The target is a Dyella protein containing an Activator of Hsp90 ATPase homologue 1/2-like C-terminal domain, and the sequence here may cover only that domain. The site is a largely helical surface with exposed aromatic side chains, bordered by loops.

Target sequence: MTESLVPECFTEAVHIAAPVAAVWGALASSEHMGAWMGDPSMDVRVETTWQVGTHFVVRGVHHVPFENSGVLLAFEPMKRLAYSHLSSLSGLPEEPSSYTTLDFVMEADGHGTLLSLSACGFPTESIYRHLRFYWAGTLEVFKRYVESNA

The starting design is a helical minibinder of 76 residues: MEKIDEKILKEIAKYFGKYLSKDEKELYEKLIKKSKNKHLIAELLSGIKKQEKINKEEYIKRLFEFVFEFLLEEEQ

Predicted structure:
């Protein structure tokens, strides 16, 4: 049996022409997150109390109902948001090795904000390749969402 | 699932059709039906609607190349 070799982590970054407060407001908001993560037909909803250690869940409908479940790992206003992620559609058991960690870090950069996403822990190469492609595109969508609302 | 297969294949024909020969189309459809990662592919396809007009074309091209390679590697 040949084991798949995947990076432990990848990092993607974007420069956003908006203040850190605006970037944070769009990232750490269930309503905004639902808006930039999907289109209206997906009815994306984020369920969280914003308390570290509690459930962090993203639900929606894309061809079939999906639920991305995890735990809020960090909530540092205007600095860092992190949560774990496992898709209900992955077919993986609900155990620690099945989860991926998403870790957003922001800092002021001139008149804007540098936003970095580090994703770590990939149960399979397929999940790694999917998340890398997905977030590279989604960070650009997020950038435009924030800049359009600024 | 048969419903998800039909929806994915319809979107593939709509967005990727101009990049596929007849033989590639048949292979692509077979790979989609066999894939264990259909939900990941469907999620990426939904991202097309979120792209601005100019970025939409570039996103679709990159997505096509990604999905085709992804499916071929899944077979291995």

Its third and fourth helices lie against the target's Arg129, His130, Phe133 and Tyr134, while its first reaches the loop carrying target His63. All structures and binding effects here are computed, not measured, and may be mistaken. Each mutant carries two binder substitutions and is compared with the incumbent, the best design so far. Neither substitution is tested alone, so explanations are inferences.

## Mutant 1

Histidine 39 to glutamate with lysine 50 to asparagine scores below the starting design. Both lie in helix 3: His39 touches target Leu89 and hydrogen bonds to its backbone, while Lys50 bonds to the backbone of target Met37 and lies against Gly38 and Val141. The mutant cannot be placed reliably, leaving its contacts unknown, but asparagine may lack lysine's reach.

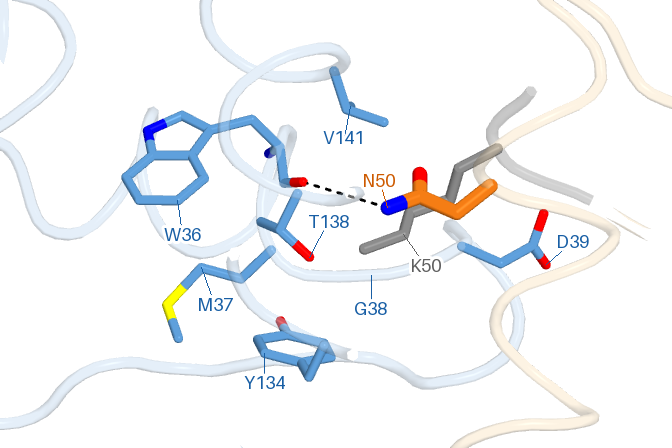
Lysine 50 to asparagine near target Met37, Gly38 and Val141, with the old side chain gray, the new one orange and target residues blue. The close-ups each come from a single predicted structure, whose polar contacts are dashed; the text counts only contacts that most of the models share.

## Mutant 2

The predicted effect of phenylalanine 66 to tyrosine and phenylalanine 70 to leucine is negative. These helix 4 rings flank target Arg129, with Phe66 also touching target Phe133 and Phe70 touching Ser126. No dependable binding mode emerges; the added hydroxyl or the lost ring could disturb this packing.

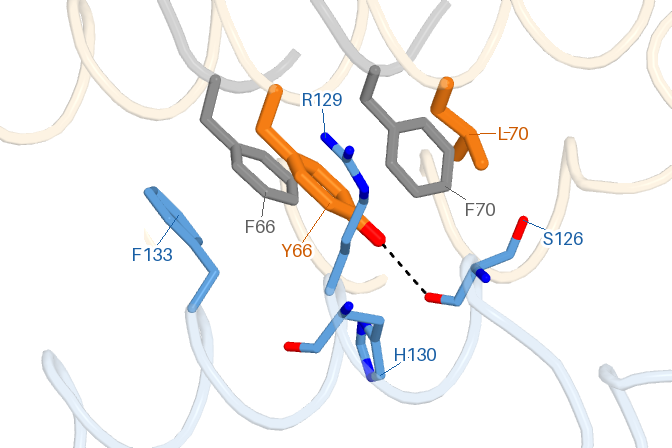
Phenylalanine 66 to tyrosine and phenylalanine 70 to leucine beside target Ser126, Arg129 and Phe133.

## Mutant 3

Asparagine 55 to leucine plus phenylalanine 66 to leucine also scores below the incumbent. Asn55, in a loop, only grazes target Arg144, so suspicion falls more on position 66, where leucine offers no flat face to target Arg129 and Phe133. The mutant's placement is uncertain.

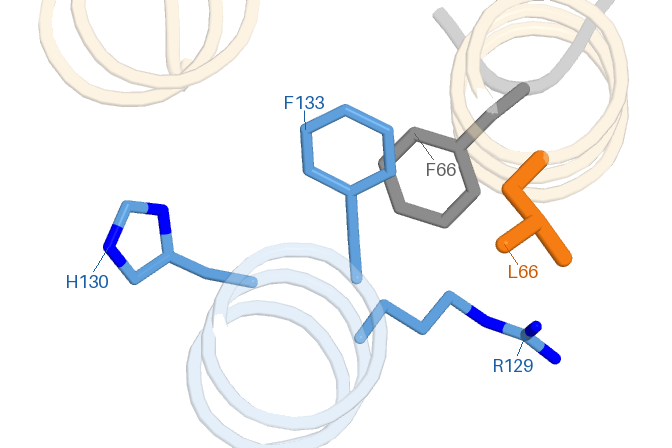
Phenylalanine 66 to leucine near target Arg129, His130 and Phe133.

## Mutant 4

Glutamate 11 to aspartate with glutamate 73 to lysine scores above the incumbent and replaces it. Asp11 keeps helix 1's hydrogen bond to target His63. In helix 4, Glu73 forms a salt bridge with target Arg129 but sits near the like-charged Glu125; Lys73 does neither, merely brushing Arg129.

Relief of repulsion may outweigh the lost bridge. Two contacts also appear elsewhere: binder Gln51 hydrogen bonds to the backbone of target Gly137, and binder Ile54 meets target Arg144. Both substitutions carry forward.

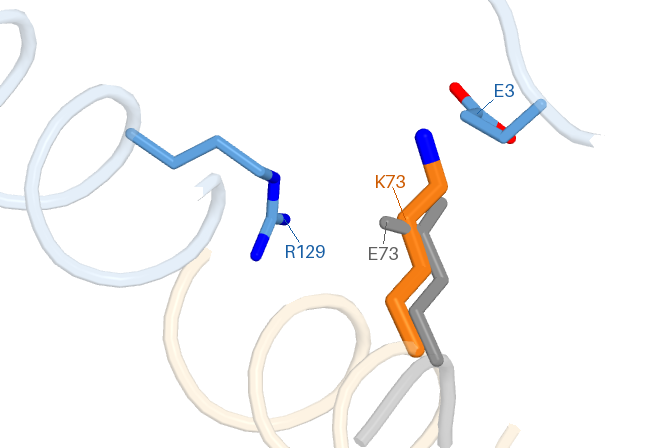
Glutamate 73 to lysine with target Glu3 and Arg129.

## Mutant 5

Alanine 42 to aspartate and lysine 61 to phenylalanine have a strongly negative predicted effect. Ala42, in helix 3, nestles against target His62 and His63, where a larger, charged group may not fit. Lys61, in helix 4, has no lasting target contact. The resulting complex is too uncertain to interpret.

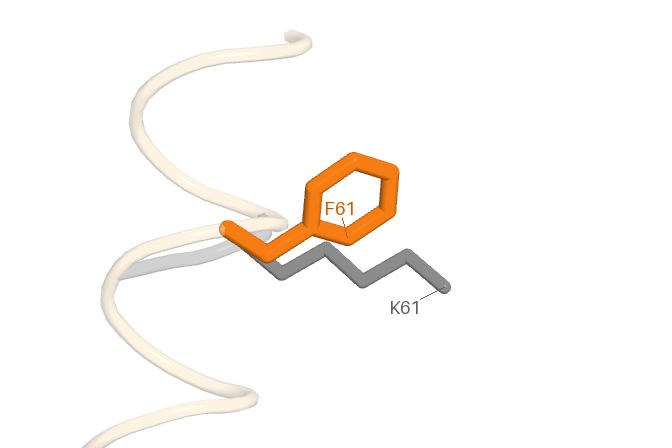
Lysine 61 to phenylalanine, overlaid on the incumbent's pose, with no target residue near enough to draw.

## Mutant 6

With glutamate 43 to methionine and glutamine 51 to methionine, the design scores far below the incumbent. Helix 3's Glu43 hydrogen bonds to target His130 and rests against His62 and Tyr134, while Gln51 bonds to the backbone of target Gly137. Methionine is poorly suited to either bond, which may be why no clear docking is found.

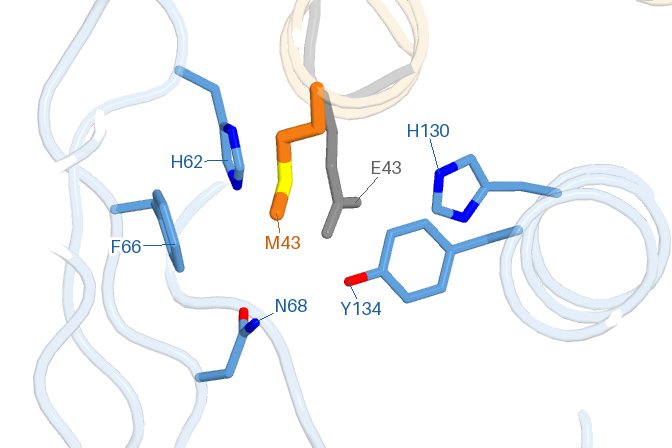
Glutamate 43 to methionine, overlaid on the incumbent's pose, near target His62, His130 and Tyr134.

## Mutant 7

For isoleucine 54 to glutamate with phenylalanine 70 to asparagine, the predicted effect is large and negative. The loop residue Ile54 leans on target Arg144, and Phe70 covers target Ser126 and Arg129. Glutamate could in principle pair with arginine, but both substitutions remove nonpolar surface, and the mutant finds no convincing position.

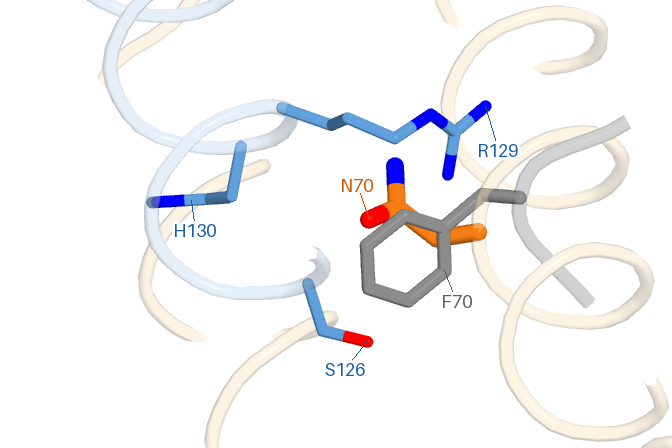
Phenylalanine 70 to asparagine, overlaid on the incumbent's pose, beside target Ser126, Arg129 and His130.

## Mutant 8

Glutamate 43 to leucine and isoleucine 54 to valine score well below the incumbent. Leucine cannot hydrogen bond to target His130 as Glu43 does, and valine has one carbon fewer to offer target Arg144. Either loss could matter, though the modelled complex is unreliable.

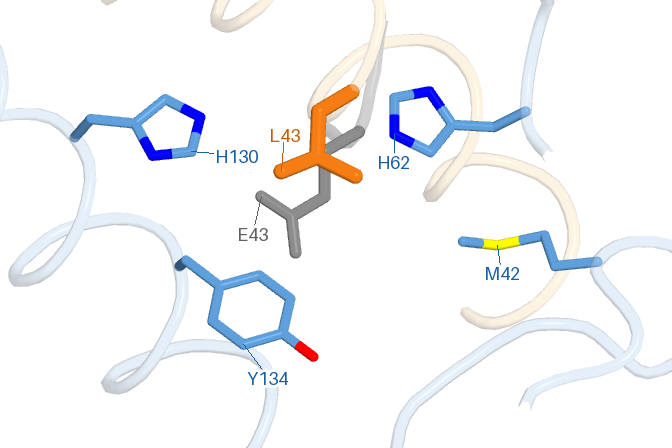
Glutamate 43 to leucine among target Met42, His62, His130 and Tyr134.

## Mutant 9

Histidine 39 to leucine, paired with arginine 62 to leucine, has a sharply negative predicted effect. Leucine might seem a natural neighbour for target Leu89, but it lacks His39's polar ring. Helix 4's Arg62 hardly reaches target Phe133, so its contacts explain little. The mutant's orientation remains unresolved.

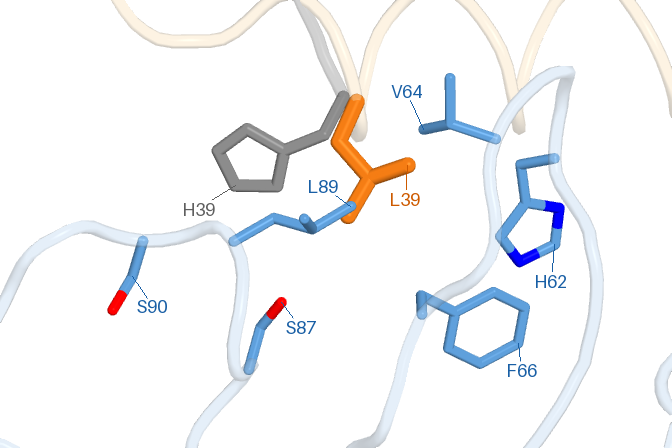
Histidine 39 to leucine, overlaid on the incumbent's pose, near target Ser87, Leu89 and Ser90.

## Mutant 10

Leucine 40 to histidine with phenylalanine 66 to tyrosine scores far below the incumbent, without a trustworthy placement. Leu40, in helix 3, lies against target His130 and hydrogen bonds to it through its own backbone. Both substitutions add polarity where nonpolar side chains meet the target, and Tyr66 fares poorly with a second partner.

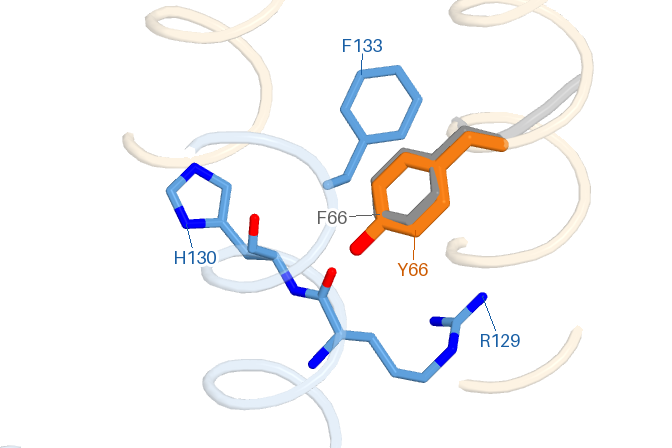
Phenylalanine 66 to tyrosine, overlaid on the incumbent's pose, beside target Arg129, His130 and Phe133.

## Mutant 11

The predicted effect is strongly negative for glutamate 43 to tyrosine plus lysine 73 to glutamine. Lys73 has little contact with target Arg129 to lose. Tyrosine can hydrogen bond, but it is uncharged and may be too bulky for Glu43's place among target His62, His130 and Tyr134. No firm arrangement is obtained.

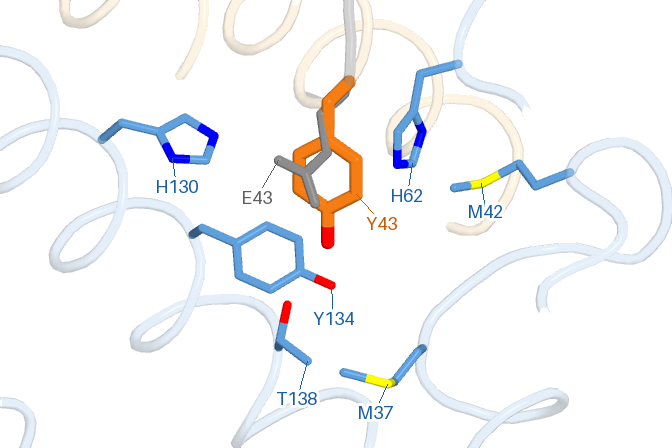
Glutamate 43 to tyrosine, overlaid on the incumbent's pose, among target His62, His130 and Tyr134.

## Mutant 12

Histidine 39 to leucine returns with leucine 44 to glutamine, and the mutant scores far below the incumbent. Leu44, in helix 3, fits against the rings of target His130, Phe133 and Tyr134. An amide probably suits that patch poorly, though the change beside target Leu89 may contribute. The new contacts cannot be established.

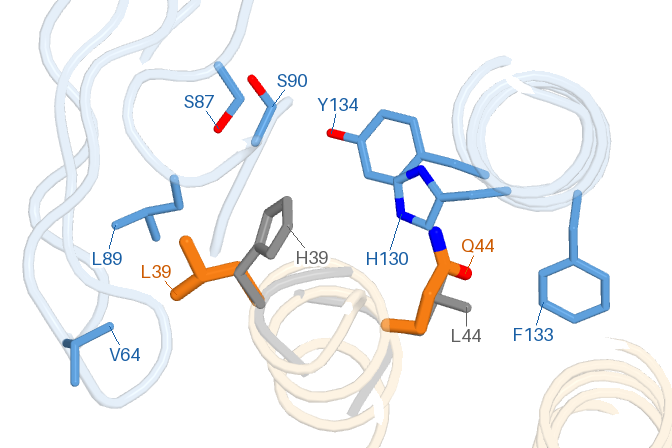
Leucine 44 to glutamine and histidine 39 to leucine, overlaid on the incumbent's pose, near target Leu89, His130, Phe133 and Tyr134.

## Mutant 13

Leucine 40 to arginine and glutamate 43 to valine give a large negative predicted effect. Both original residues contact target His130. Arginine brings a long, charged chain to a nonpolar contact, and valine gives up the side-chain hydrogen bond, plausibly explaining the ill-defined complex.

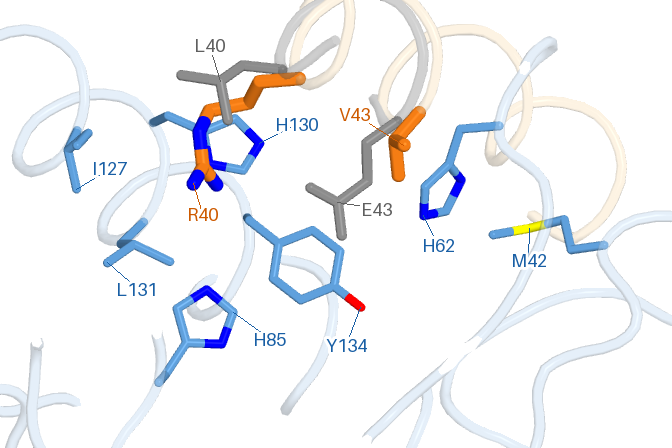
Leucine 40 to arginine and glutamate 43 to valine, overlaid on the incumbent's pose, near target Ile127, His130 and Tyr134.

## Mutant 14

Alanine 42 to methionine with leucine 44 to isoleucine scores a long way below the incumbent. Both stay nonpolar, so shape is the likelier problem. Methionine may crowd target His62 and His63, while isoleucine branches closer to the backbone and may fit target Phe133 and Tyr134 less well. The docking is again uncertain.

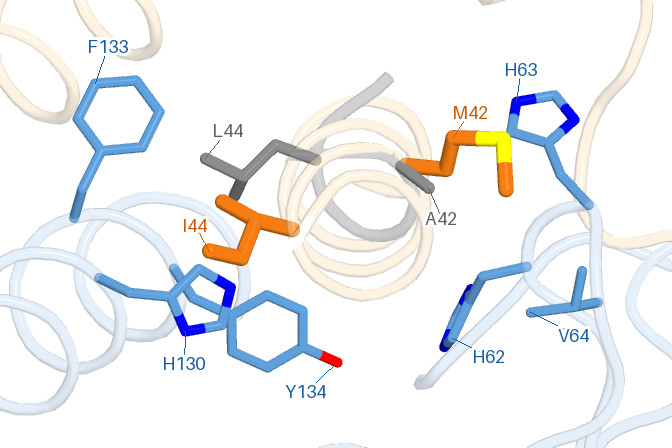
Leucine 44 to isoleucine and alanine 42 to methionine, overlaid on the incumbent's pose, near target His62, His63, Phe133 and Tyr134.

## Mutant 15

For glutamate 6 to lysine with glutamine 51 to tyrosine, the predicted effect is large and positive. Position 6, in helix 1, makes no steady target contact before or after. Whereas Gln51 bonds only to the backbone of target Gly137, Tyr51 bonds to the backbones of Gly137 and Thr138 and packs against Gly137 and Val141.

Glycine leaves room for a ring to approach a helix closely, so tyrosine is the likelier source of the gain, although Lys6 could act indirectly. Elsewhere, binder Asn37 gains a hydrogen bond to target Ser126, and binder Ala42 loses touch with target His62. This mutant becomes the incumbent, keeping both substitutions.

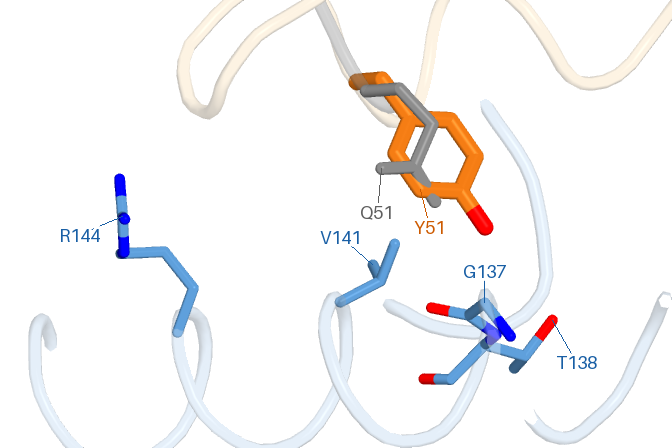
Glutamine 51 to tyrosine beside target Gly137, Thr138, Val141 and Arg144.

## Mutant 16

Arginine 62 to tryptophan and phenylalanine 66 to histidine score far below the new incumbent. Tryptophan adds bulk where Arg62 only skims target Phe133, and histidine offers target Arg129 and Phe133 a smaller, more polar ring than Phe66. Either might account for the lack of a credible binding mode.

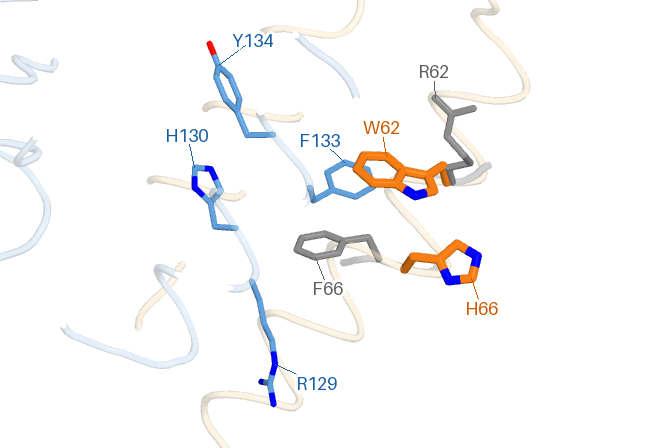
Arginine 62 to tryptophan and phenylalanine 66 to histidine, overlaid on the incumbent's pose, near target Arg129 and Phe133.

## Mutant 17

Lysine 50 to leucine with phenylalanine 70 to leucine has a strongly negative predicted effect. In this incumbent, Lys50 hydrogen bonds to target Thr138 as well as the Met37 backbone, and a leucine side chain can do neither. Leu70 again removes the ring from target Ser126 and Arg129. The mutant's position is left in doubt.

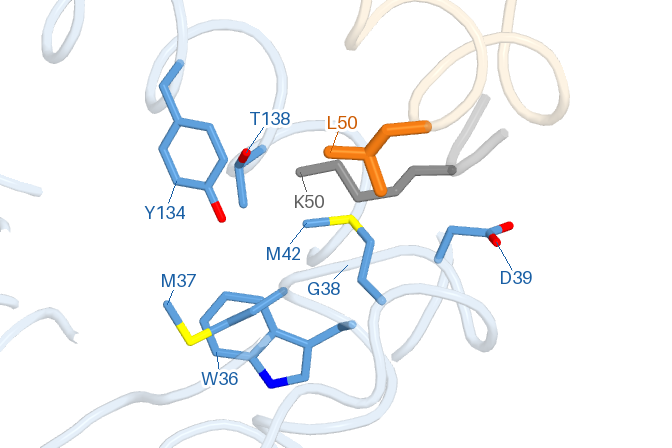
Lysine 50 to leucine near target Met37, Gly38 and Thr138.

## Mutant 18

Leucine 44 to asparagine plus lysine 53 to glutamine scores below the incumbent. Loop position 53 keeps its hydrogen bond to target Arg144, which uses the binder's backbone. Asn44 gains a hydrogen bond to target His130 but loses leucine's packing against His130, Phe133 and Tyr134. Binder Glu43 now packs against His130 too, yet these gains apparently do not repay the lost nonpolar contact.

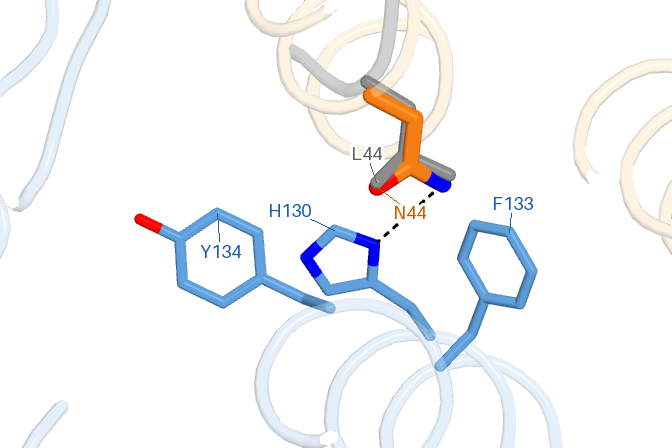
Leucine 44 to asparagine beside target His130, Phe133 and Tyr134.

## What the predictions favor

The best design is mutant 15, which carries Lys6, Asp11, Tyr51 and Lys73. It scores far above the start, with a confidently modelled interface.

Final sequence: MEKIDKKILKDIAKYFGKYLSKDEKELYEKLIKKSKNKHLIAELLSGIKKYEKINKEEYIKRLFEFVFEFLLKEEQ

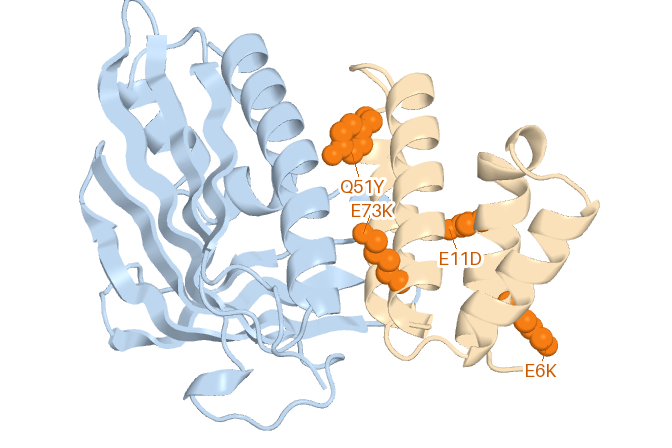
The final complex, with the target pale blue, the binder pale orange and side chains that differ from the start as orange spheres.

The predictions favor a nonpolar core against the target helix bearing Arg129, His130, Phe133 and Tyr134. The binder supplies leucines at 40 and 44 and phenylalanines at 66 and 70, supported by Tyr59 and Leu63, which are never varied. Every mutant that changes the polarity or shape of those first four residues scores below its incumbent.

Around this core, the favored binder residues are Glu43 bonding to target His130, the long Lys50 reaching Met37 and Thr138, and Tyr51 combining a ring and a hydroxyl over Gly137 and Val141. Small Ala42 suits target His63, His39 suits Leu89, and Ile54 covers Val141 and Arg144. At the rim, Asp11 preserves the bond to target His63, and the salt bridge from position 73 appears dispensable.

Subject to the uncertainty of paired substitutions, the predictions argue against enlarging position 42, replacing the carboxylate at 43, shortening 50, or trading the core's nonpolar packing for polar contacts.